Designing a nanobody against a Bacteroidaceae RloB family protein

The target, an RloB family protein from Bacteroidaceae: MNSANRLALVQKAINIKEQERQRGRTYNQNWVVFDKDDFPENDFNSAILSARQNGFEVAYSNQAFEFWFLLHFNLYQGALHRSRYEKMLSTLLGFAYTKKSGVSSKMFNALFLKQEQAINHAKTIMKQFDGNNPAQQESSTTVYRLVEELNNFL

The starting nanobody, numbered sequentially rather than by an antibody scheme: QVQLVESGGGLVQPGGSLRLSCAASGITFSGRSVGWYRQAPGKQRELVARSGSDGTTIYADSVKGRFTISRDNDKSTVYLQMNSLKPEDTAVYYCNIFIYYGKVLLLLSSWGQGTQVTVSS

Predicted complex (target, then binder):
């Protein structure tokens, strides 16, 4: 089978969940988190479908997770190529951000109080799409659903 | 089956104290992020305090200086010491465990059923 990296990642998550079940551990919430990045459209879409069919919720970002960070500051409708994300984010934060450096304590503090704003921006963007082809829904993120589930689970 | 059981809630007068406990079965808290959330009637659930896997703690602004999160990994128990309680602290308090497998970006989470805290004269 000619699986791309996103589908292979989902298969690994399925295996870990089964290993946990065999040890007597099951969980209320089971999430996989991944980016579209440069992966083929059918790999990205198939990974989302496979994860959902296997009992996972999916928090995806098209094109990259940093789009979720950008939404903490502004509403960004329309396509933004991920090559712009690091520079834009560094400008908004007032200090350098790179994907390699990850999220520092300084960055966490800068974003923490803007979480509700980010959720609202992400929801506004998702209303523009019908949900049938996530790979074509640029730029977007469903990370807000994960954040809502962690904050608002009932 | 991972189960979290909260206890220690009750009715208390303003200015009083309570200590909440959350006992886990089927899992340990060592190396994992655990926290307390609360939900008041008609409001969304909010973070109260969280103890990260690296020992860092985060508190909501509304409880800083009054609430303290701690854990006893040997007993698989996390605590929330609540001092100087106010009527605004009235809520159902929930315990949460969060497990992250960064290599595959997998997130697993479980919640308890909650314990009621009521602060009223």
């Amino acid at each position: 089978m000619n699986s791309a990296n996103r589908l292979a990642l989902v298969q690994k998550a399925i295996n870990i969940k089964e290993q946990e079940r065999q040890r007597g551990r099951t969980y209320n919430q089971n999430w996989v988190v991944f980016d579209k990045d440069d992966f083929p459209e059918n790999d990205f879409n198939s990974a989302i479908l496979s994860a959902r069919q296997n009992g996972f919720e999916v928090a995806y970002s098209n094109q990259a997770f940093e789009f979720w960070f950008l939404l903490h500051f502004n509403l960004y409708q329309g396509a933004l190529h991920r090559s712009r994300y690091e520079k834009m984010l560094s400008t908004l934060l007032g200090f350098a951000y790179t994907k390699k450096s990850g999220v520092s304590s300084k960055m966490f503090n800068a974003l923490f109080l803007k979480q509700e704003q980010a959720i609202n921006h992400a929801k506004t963007i998702m209303k523009q799409f019908d949900g049938n082809n996530p790979a074509q829904q640029e730029s977007s993120t469903t990370v807000y659903r994960l954040v809502e589930e962690l904050n608002n689970f009932l | 089956q991972v189960q979290l059981v909260e206890s220690g809630g009750g009715l208390v007068q303003p200015g009083g104290s309570l200590r909440l406990s959350c006992a886990a079965s089927g899992i340990t808290f060592s190396g994992r992020s655990v926290g307390w959330y609360r939900q008041a009637p008609g409001k969304q659930r909010e973070l109260v305090a969280r103890s990260g896997s690296d020992g860092t703690t985060i508190y909501a602004d509304s409880v800083k200086g009054r609430f303290t999160i701690s854990r006893d990994n040997d007993k698989s128990t996390v605590y929330l010491q609540m001092n100087s309680l106010k009527p605004e602290d009235t809520a159902v308090y929930y315990c949460n465990i969060f497990i992250y497998y960064g290599k595959v970006l997998l997130l697993l989470s479980s919640w308890g059923q909650g314990t009621q805290v009521t602060v009223s004269s």

All structures and binding effects here are predicted by computation, not measured in a laboratory.

1. The first mutant puts lysine in place of the binder's Leu107 and arginine in place of Ser110, both in CDR3. Leu107 makes a backbone hydrogen bond with target Trp31 and packs against target Val33 and Leu146; Ser110 bonds to the backbone of target Asn28. Does the mutant lose or gain affinity? Result: It loses predicted affinity, and the starting design remains the incumbent. No reliable pose emerges, though a charge among hydrophobic neighbours at 107 is a plausible liability.

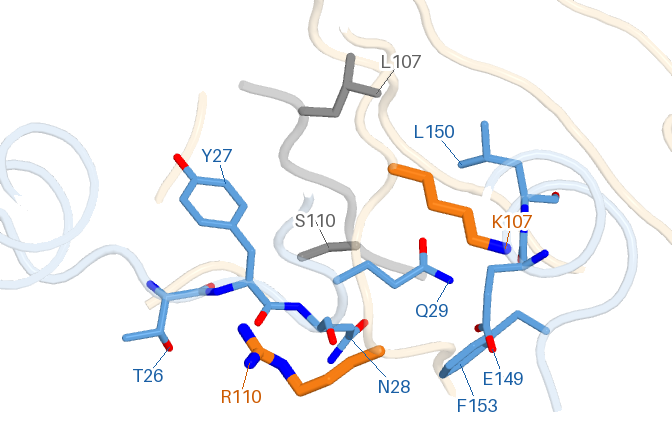
Lys107 and Arg110 on the earlier design's pose near target Asn28 and Leu150, with old side chains gray, new ones orange and target residues blue. Here and below, any dashes link polar atoms that lie close in one sampled model; the discussion ignores those that don't recur across predictions.

2. Take methionine in place of Leu105, and phenylalanine in place of both Leu106 and Leu108. These leucines touch, respectively, target Val33; Ala13, Ile16 and Phe56; and Tyr27 and Asn30. Is binding tightened or loosened? Result: Seemingly neither, in the prediction, so the incumbent stays. Met105 keeps only the backbone bond to target Val33, Phe106 loses target Phe56, and Phe108 adds target Ile16 and Lys17. Gains and losses in packing may cancel.

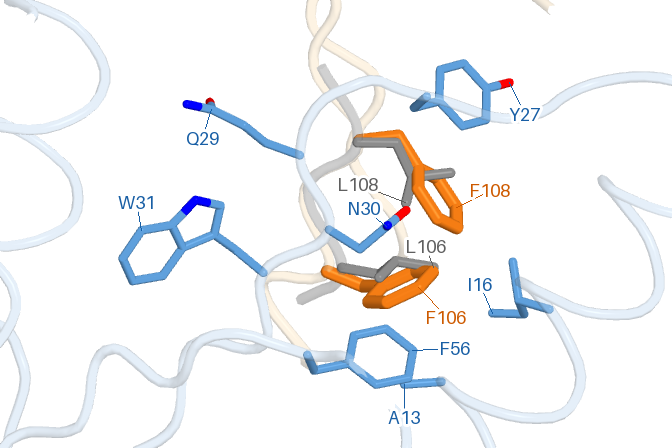
Phe106 and Phe108 with target Ala13, Ile16, Tyr27 and Asn30.

3. Consider asparagine in place of Gly26 in CDR1, aspartate in place of Leu108 and tyrosine in place of Ser110. The old residues graze target Arg25, pack against target Tyr27 and Asn30, and bond to target Asn28, respectively. How does recognition change? Result: Predicted recognition worsens. The complex cannot be placed with confidence; aspartate may be a poor substitute for leucine against an aromatic ring.

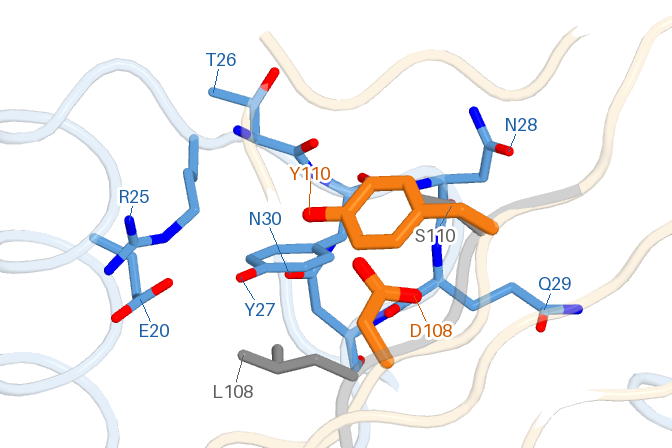
Asp108 and Tyr110 on the earlier design's pose, near target Tyr27, Asn28 and Asn30.

4. Now put lysine in place of Gly26, which brushes target Arg25, and valine in place of Leu106, which rests on target Ala13, Ile16 and Phe56. What is the consequence for binding? Result: Improvement, as computed, and both mutations enter the incumbent. Lys26 only skims target Gly24 and Arg25, and Val106 retains just target Ala13. Binder Gln1 and Ile58 also lose their holds on target Gly24 and Phe108. The contacts do not explain the gain.

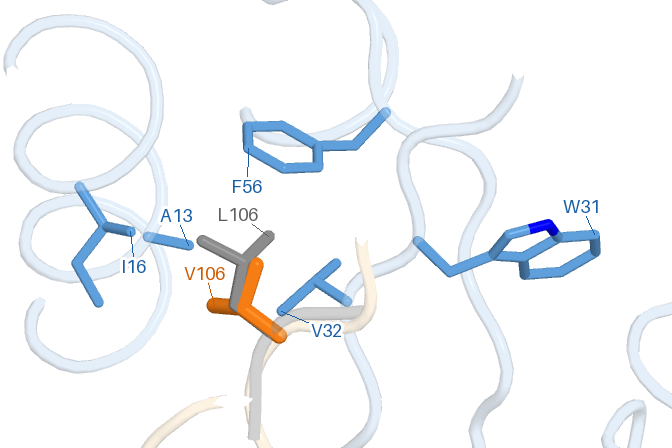
Val106 with target Ala13, Ile16 and Phe56.

5. This mutant has proline in place of Ile99, isoleucine in place of Leu107 and glycine in place of Leu108. Ile99 and Leu108 lie against target Tyr27, while Leu107 pairs with the backbone of target Trp31. Might it bind more poorly? Result: Yes, much poorer binding is expected, with no trustworthy pose. Proline restricts the backbone and glycine loosens it, so either could disturb CDR3 while giving up packing on the target's tyrosine.

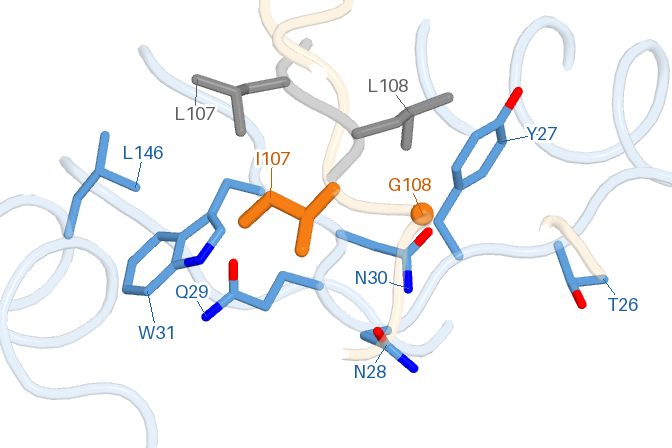
Ile107 and Gly108 on the earlier design's pose, near target Tyr27, Asn30 and Trp31.

6. Try histidine in place of Tyr101, isoleucine in place of Leu108 and glutamate in place of Ser109. Tyr101 packs on target Ile16 and hydrogen-bonds to target Glu20; Leu108 touches target Tyr27 and Asn30; Ser109 bonds to target Asn28 and Gln29. Is affinity lost or gained? Result: Much predicted affinity is lost. The binding geometry is uncertain, but histidine may fall short of target Glu20, and glutamate may be awkward where the backbones meet.

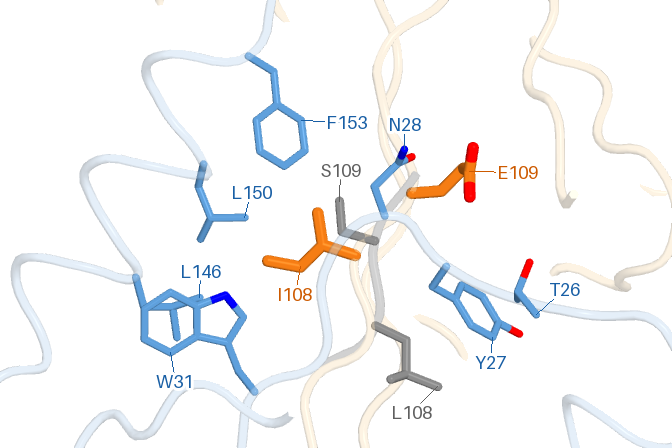
Ile108 and Glu109 with target Tyr27, Asn28 and Leu150.

7. Suppose we have tyrosine in place of Arg32 in CDR1, asparagine in place of Ile58 in CDR2 and phenylalanine in place of Leu105. Arg32 sits near the like-charged target Arg25, and Ile58 has no lasting contact. Leu105 touches target Leu9 and pairs with the backbone of target Val33. Does binding tighten or loosen? Result: It tightens greatly, by the look of the model, and all three mutations join the incumbent. Tyr32 packs against and hydrogen-bonds to target Tyr27, which binder Ile27 and Ile99 cease to pack on. Phe105 keeps its backbone bond and leans on target Val33, Asn58 stays unengaged, and framework Tyr37 picks up target Leu150. Trading repulsion for an aromatic contact is an attractive explanation, although no mutant isolates it.

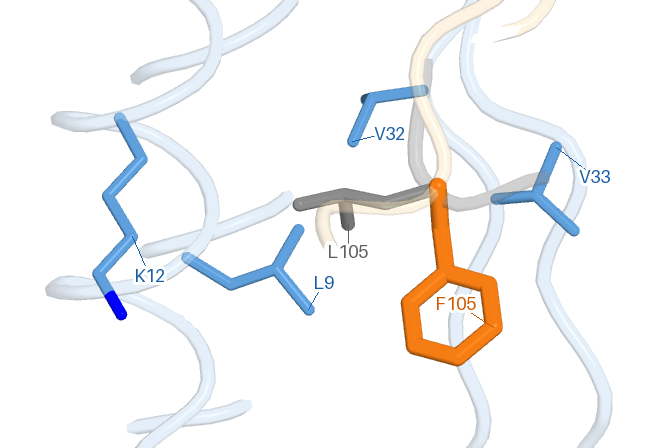
Phe105 with target Leu9, Lys12, Val32 and Val33.

8. Here we have leucine in place of Ile27, glycine in place of Phe98 and threonine in place of Ile99. The originals pack on target Arg25, pack on target Leu150 and graze target Tyr27, respectively. What happens to recognition? Result: It worsens sharply in the prediction, and no dependable pose is found. Removing the ring at 98 could leave a gap against target Leu150.

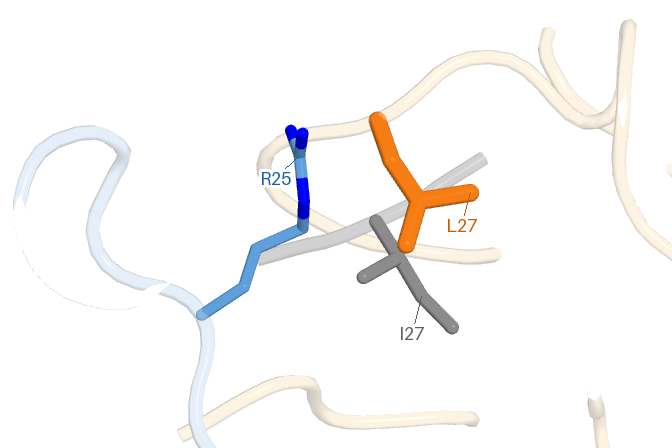
Leu27 beside target Arg25.

9. Take leucine in place of Tyr101, glycine in place of Phe105 and alanine in place of Leu108. The old side chains engage, in order, target Ile16 and Glu20; Val33; and Tyr27 and Asn30. What verdict describes the effect? Result: Decline, and a steep predicted one. The binder shifts: Leu101 meets target Phe65, Gly105 holds nothing steadily, and Ala108 brushes target Asn151 and Leu154. Shrinking three anchors together probably leaves too little to fix CDR3 in position.

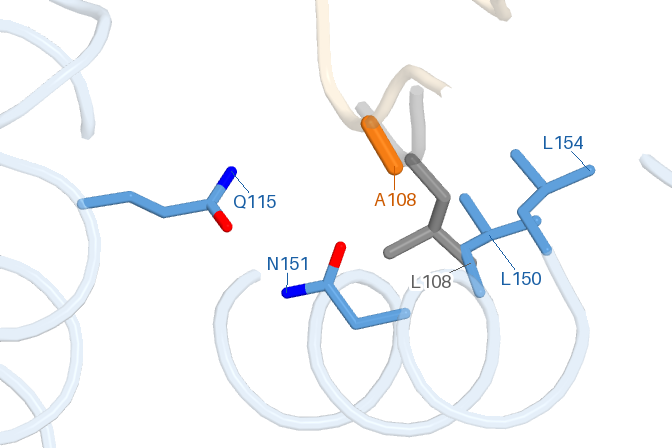
Ala108 near target Leu150, Asn151 and Leu154, with the old binder laid onto the new pose.

10. Consider methionine in place of Ile27, valine in place of Asn96 and arginine in place of Ile99. Ile27 rests on target Arg25, while the other two lightly touch target Leu150 and Tyr27, respectively. Should we expect poorer binding? Result: Yes, far poorer binding is predicted. Met27 and Val96 make no stable contact, and Arg99 lands near target Arg25. Repulsion and lost packing may outweigh the new contacts that binder Ser110 and Trp111 make around target Asn28.

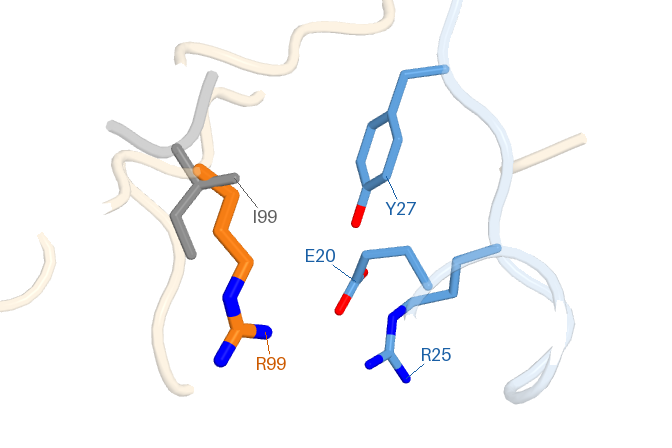
Arg99 with target Glu20, Arg25 and Tyr27.

11. This mutant carries leucine in place of Ile27, phenylalanine in place of Tyr32 and glutamate in place of Ser109. The old residues pack on target Arg25, bond to and pack on target Tyr27, and pair with target Asn28 and Gln29, respectively. Does it lose or gain affinity? Result: It loses heavily, as modelled, and its placement is unresolved. Phenylalanine lacks tyrosine's hydrogen-bonding hydroxyl, but Leu27 and Glu109 have each appeared in a large loss already, so the cause is open.

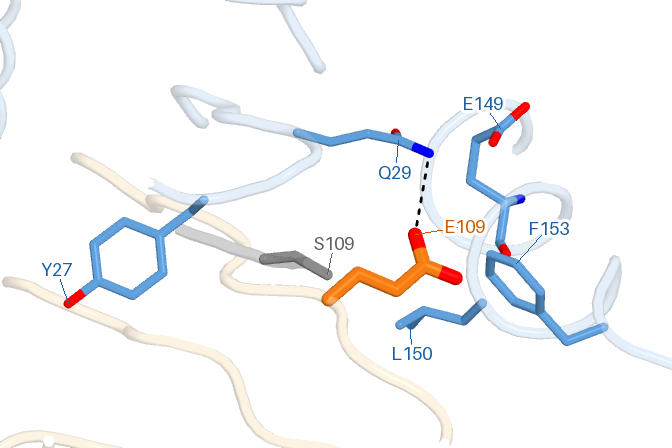
Glu109 with target Gln29, Glu149 and Leu150.

12. Now put serine in place of Ile27, tryptophan in place of Tyr32 and methionine in place of Leu107. The first two engage target Arg25 and Tyr27, respectively; Leu107 nestles among target Trp31, Leu146 and Leu150. Is binding tighter or looser? Result: Much looser, the prediction suggests, with no credible pose. Serine offers little packing surface, and the other two replacements may fit their sites poorly despite similar chemistry.

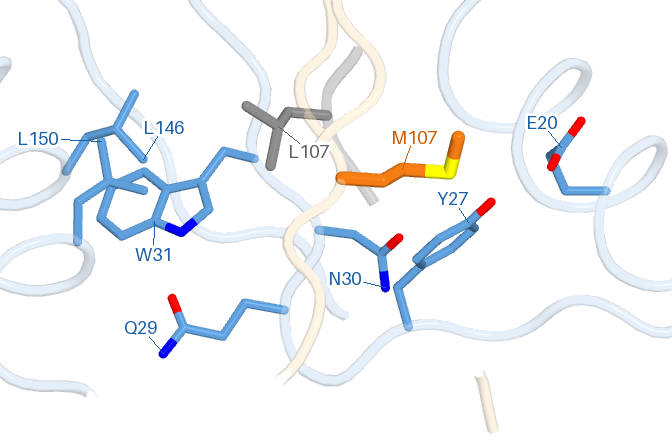
Met107 with target Trp31, Leu146 and Leu150.

13. Try arginine in place of Ser109 and glutamate in place of Ser110, two serines that hydrogen-bond to the backbone of target Asn28, the first also to Gln29. How is recognition altered? Result: Predicted recognition worsens greatly. The model settles on no firm arrangement, but long, charged side chains may be hard to accommodate where the chains run so close.

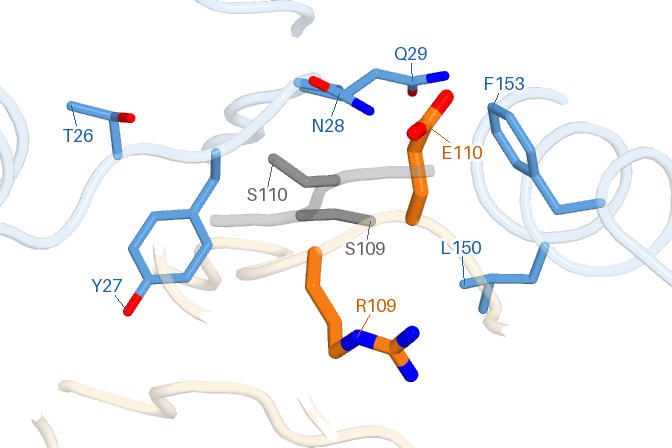
Arg109 and Glu110 with target Tyr27, Asn28 and Gln29.

14. Take threonine in place of Ile99, isoleucine in place of Val104 and threonine in place of Ser109. Ile99 grazes target Tyr27, Val104 packs on target Lys12 and Ile16, and Ser109 pairs with target Asn28 and Gln29. What follows? Result: Improvement is predicted, and the incumbent takes all three. Thr109 keeps the backbone bonds and adds packing on target Gln29; threonine also tends to favor an extended strand. Thr99 and Ile104 touch the target only lightly, while binder Phe105 trades packing on target Val33 for Lys12, Ala13 and Val32. The added packing may explain the gain. Thr99's tolerance here also suggests that Leu27 or Gly98 drove the eighth mutant's loss.

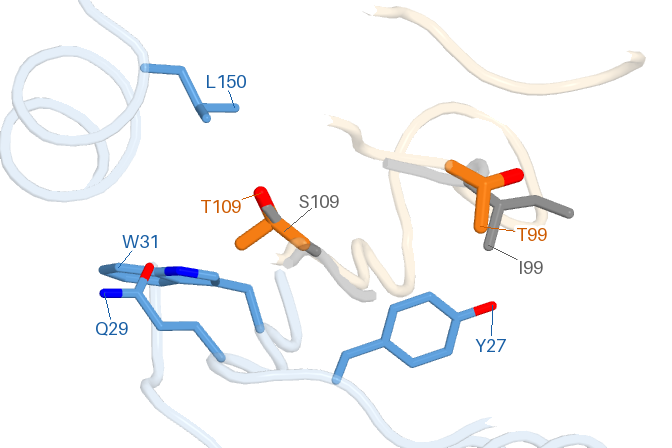
Thr109 and Thr99 with target Tyr27 and Gln29.

15. Consider threonine in place of Lys26, valine in place of Arg50 in CDR2 and aspartate in place of Ser110. Lys26 skims target Gly24 and Arg25, Arg50 skims target Asn152, and Ser110 bonds to and packs on target Asn28. Might binding be poorer? Result: Yes, it is expected to be far poorer, and the pose is uncertain. Ser110 has the closest contacts of the three, making aspartate a reasonable suspect.

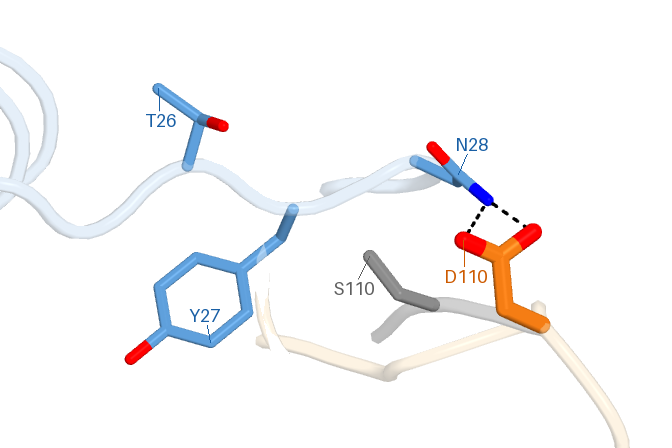
Asp110 with target Thr26, Tyr27 and Asn28.

16. Here is leucine in place of Tyr101, isoleucine in place of Val106 and valine in place of Thr109. The originals engage, in order, target Ile16 and Glu20; Ala13 and Ile16; and Asn28 and Gln29. Is affinity lost or gained? Result: Predicted affinity falls steeply. Leu101 keeps target Ile16 but cannot bond to Glu20, and Ile106 keeps both its partners. Val109 retains the backbone bonds but packs on target Leu150 instead of Gln29. Binder Arg45 loses its salt bridge to target Glu149, and Phe98 leaves target Leu150. The missing polar contacts probably contribute.

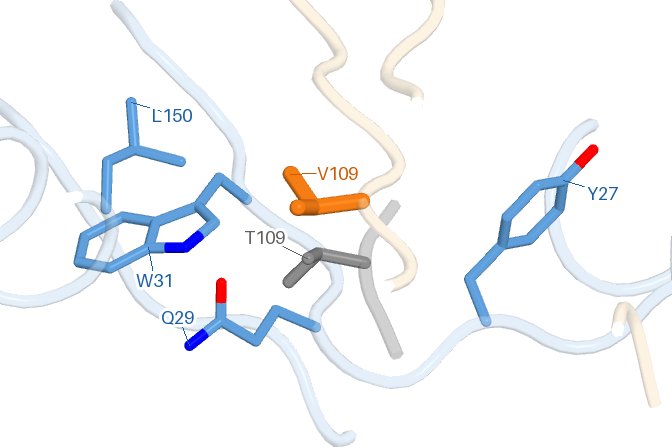
Val109 with target Gln29, Trp31 and Leu150.

17. Suppose we have phenylalanine in place of Tyr101, proline in place of Ile104 and leucine in place of Ser110. Tyr101 holds target Ile16 and Glu20, Ile104 brushes target Val33 and Leu154, and Ser110 holds target Asn28. Is binding tightened or loosened? Result: Loosened, by the look of the prediction. Phe101 and Leu110 still pack on their partners but lose their hydrogen bonds, and binder Val2 loses its backbone bond to target Thr26. New contacts, including Pro104 against target Leu9, Lys12 and Ala13, apparently do not compensate.

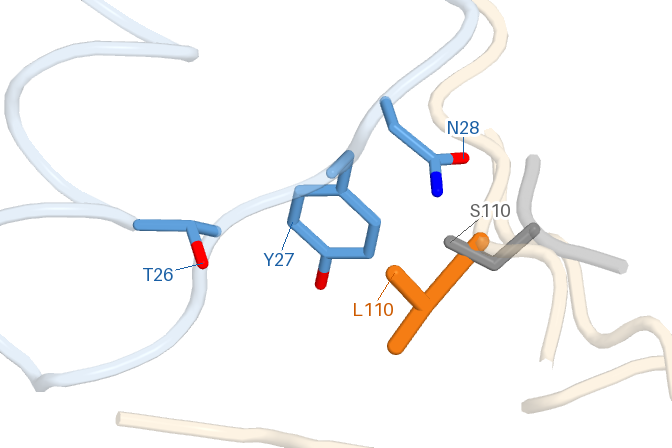
Leu110 with target Thr26, Tyr27 and Asn28.

The best design overall is the fourteenth mutant, predicted to bind far better than the start, with a confidently modelled interface. It carries Lys26, Tyr32, Asn58, Thr99, Ile104, Phe105, Val106 and Thr109.

Its sequence: QVQLVESGGGLVQPGGSLRLSCAASKITFSGYSVGWYRQAPGKQRELVARSGSDGTTNYADSVKGRFTISRDNDKSTVYLQMNSLKPEDTAVYYCNIFTYYGKIFVLLTSWGQGTQVTVSS

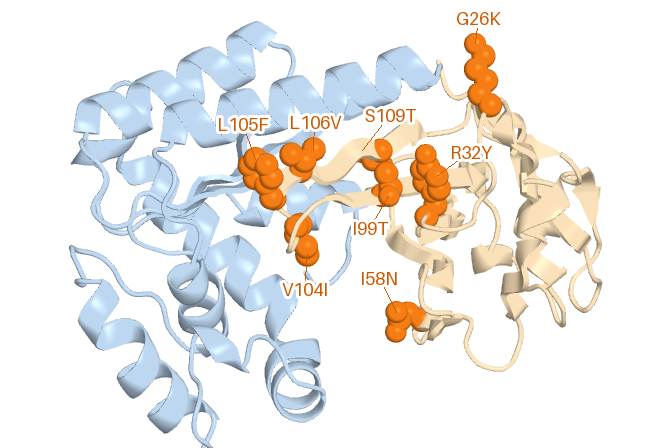
The whole final complex, with the target pale blue, the binder pale orange and side chains that differ from the start as orange spheres.

What does this target want? Since mutations always came in groups, individual preferences are inferences. The predictions favor a CDR3 that pairs like a strand, with binder positions 105, 107 and 109 bonding to the backbone of target Val33, Trp31 and Asn28–Gln29. Its side chains should be hydrophobic from 105 to 108: phenylalanine at 105 and valine at 106 against the target helix bearing Ala13 and Ile16, leucine at 107 against target Trp31, Leu146 and Leu150, and leucine or perhaps phenylalanine at 108 against target Tyr27. Small hydroxyl-bearing residues suit 109 and 110.

Around that strand, the predictions favor binder Tyr101 for target Glu20, Tyr32 for target Tyr27, Ile27 for target Arg25, Phe98 and Tyr37 for target Leu150, and Arg45 for target Glu149. They argue against charges at binder positions 107 to 110, arginine at 32 or 99 near target Arg25, shrinking hydrophobic anchors to glycine or alanine, and giving up the hydroxyl at 101 or 110.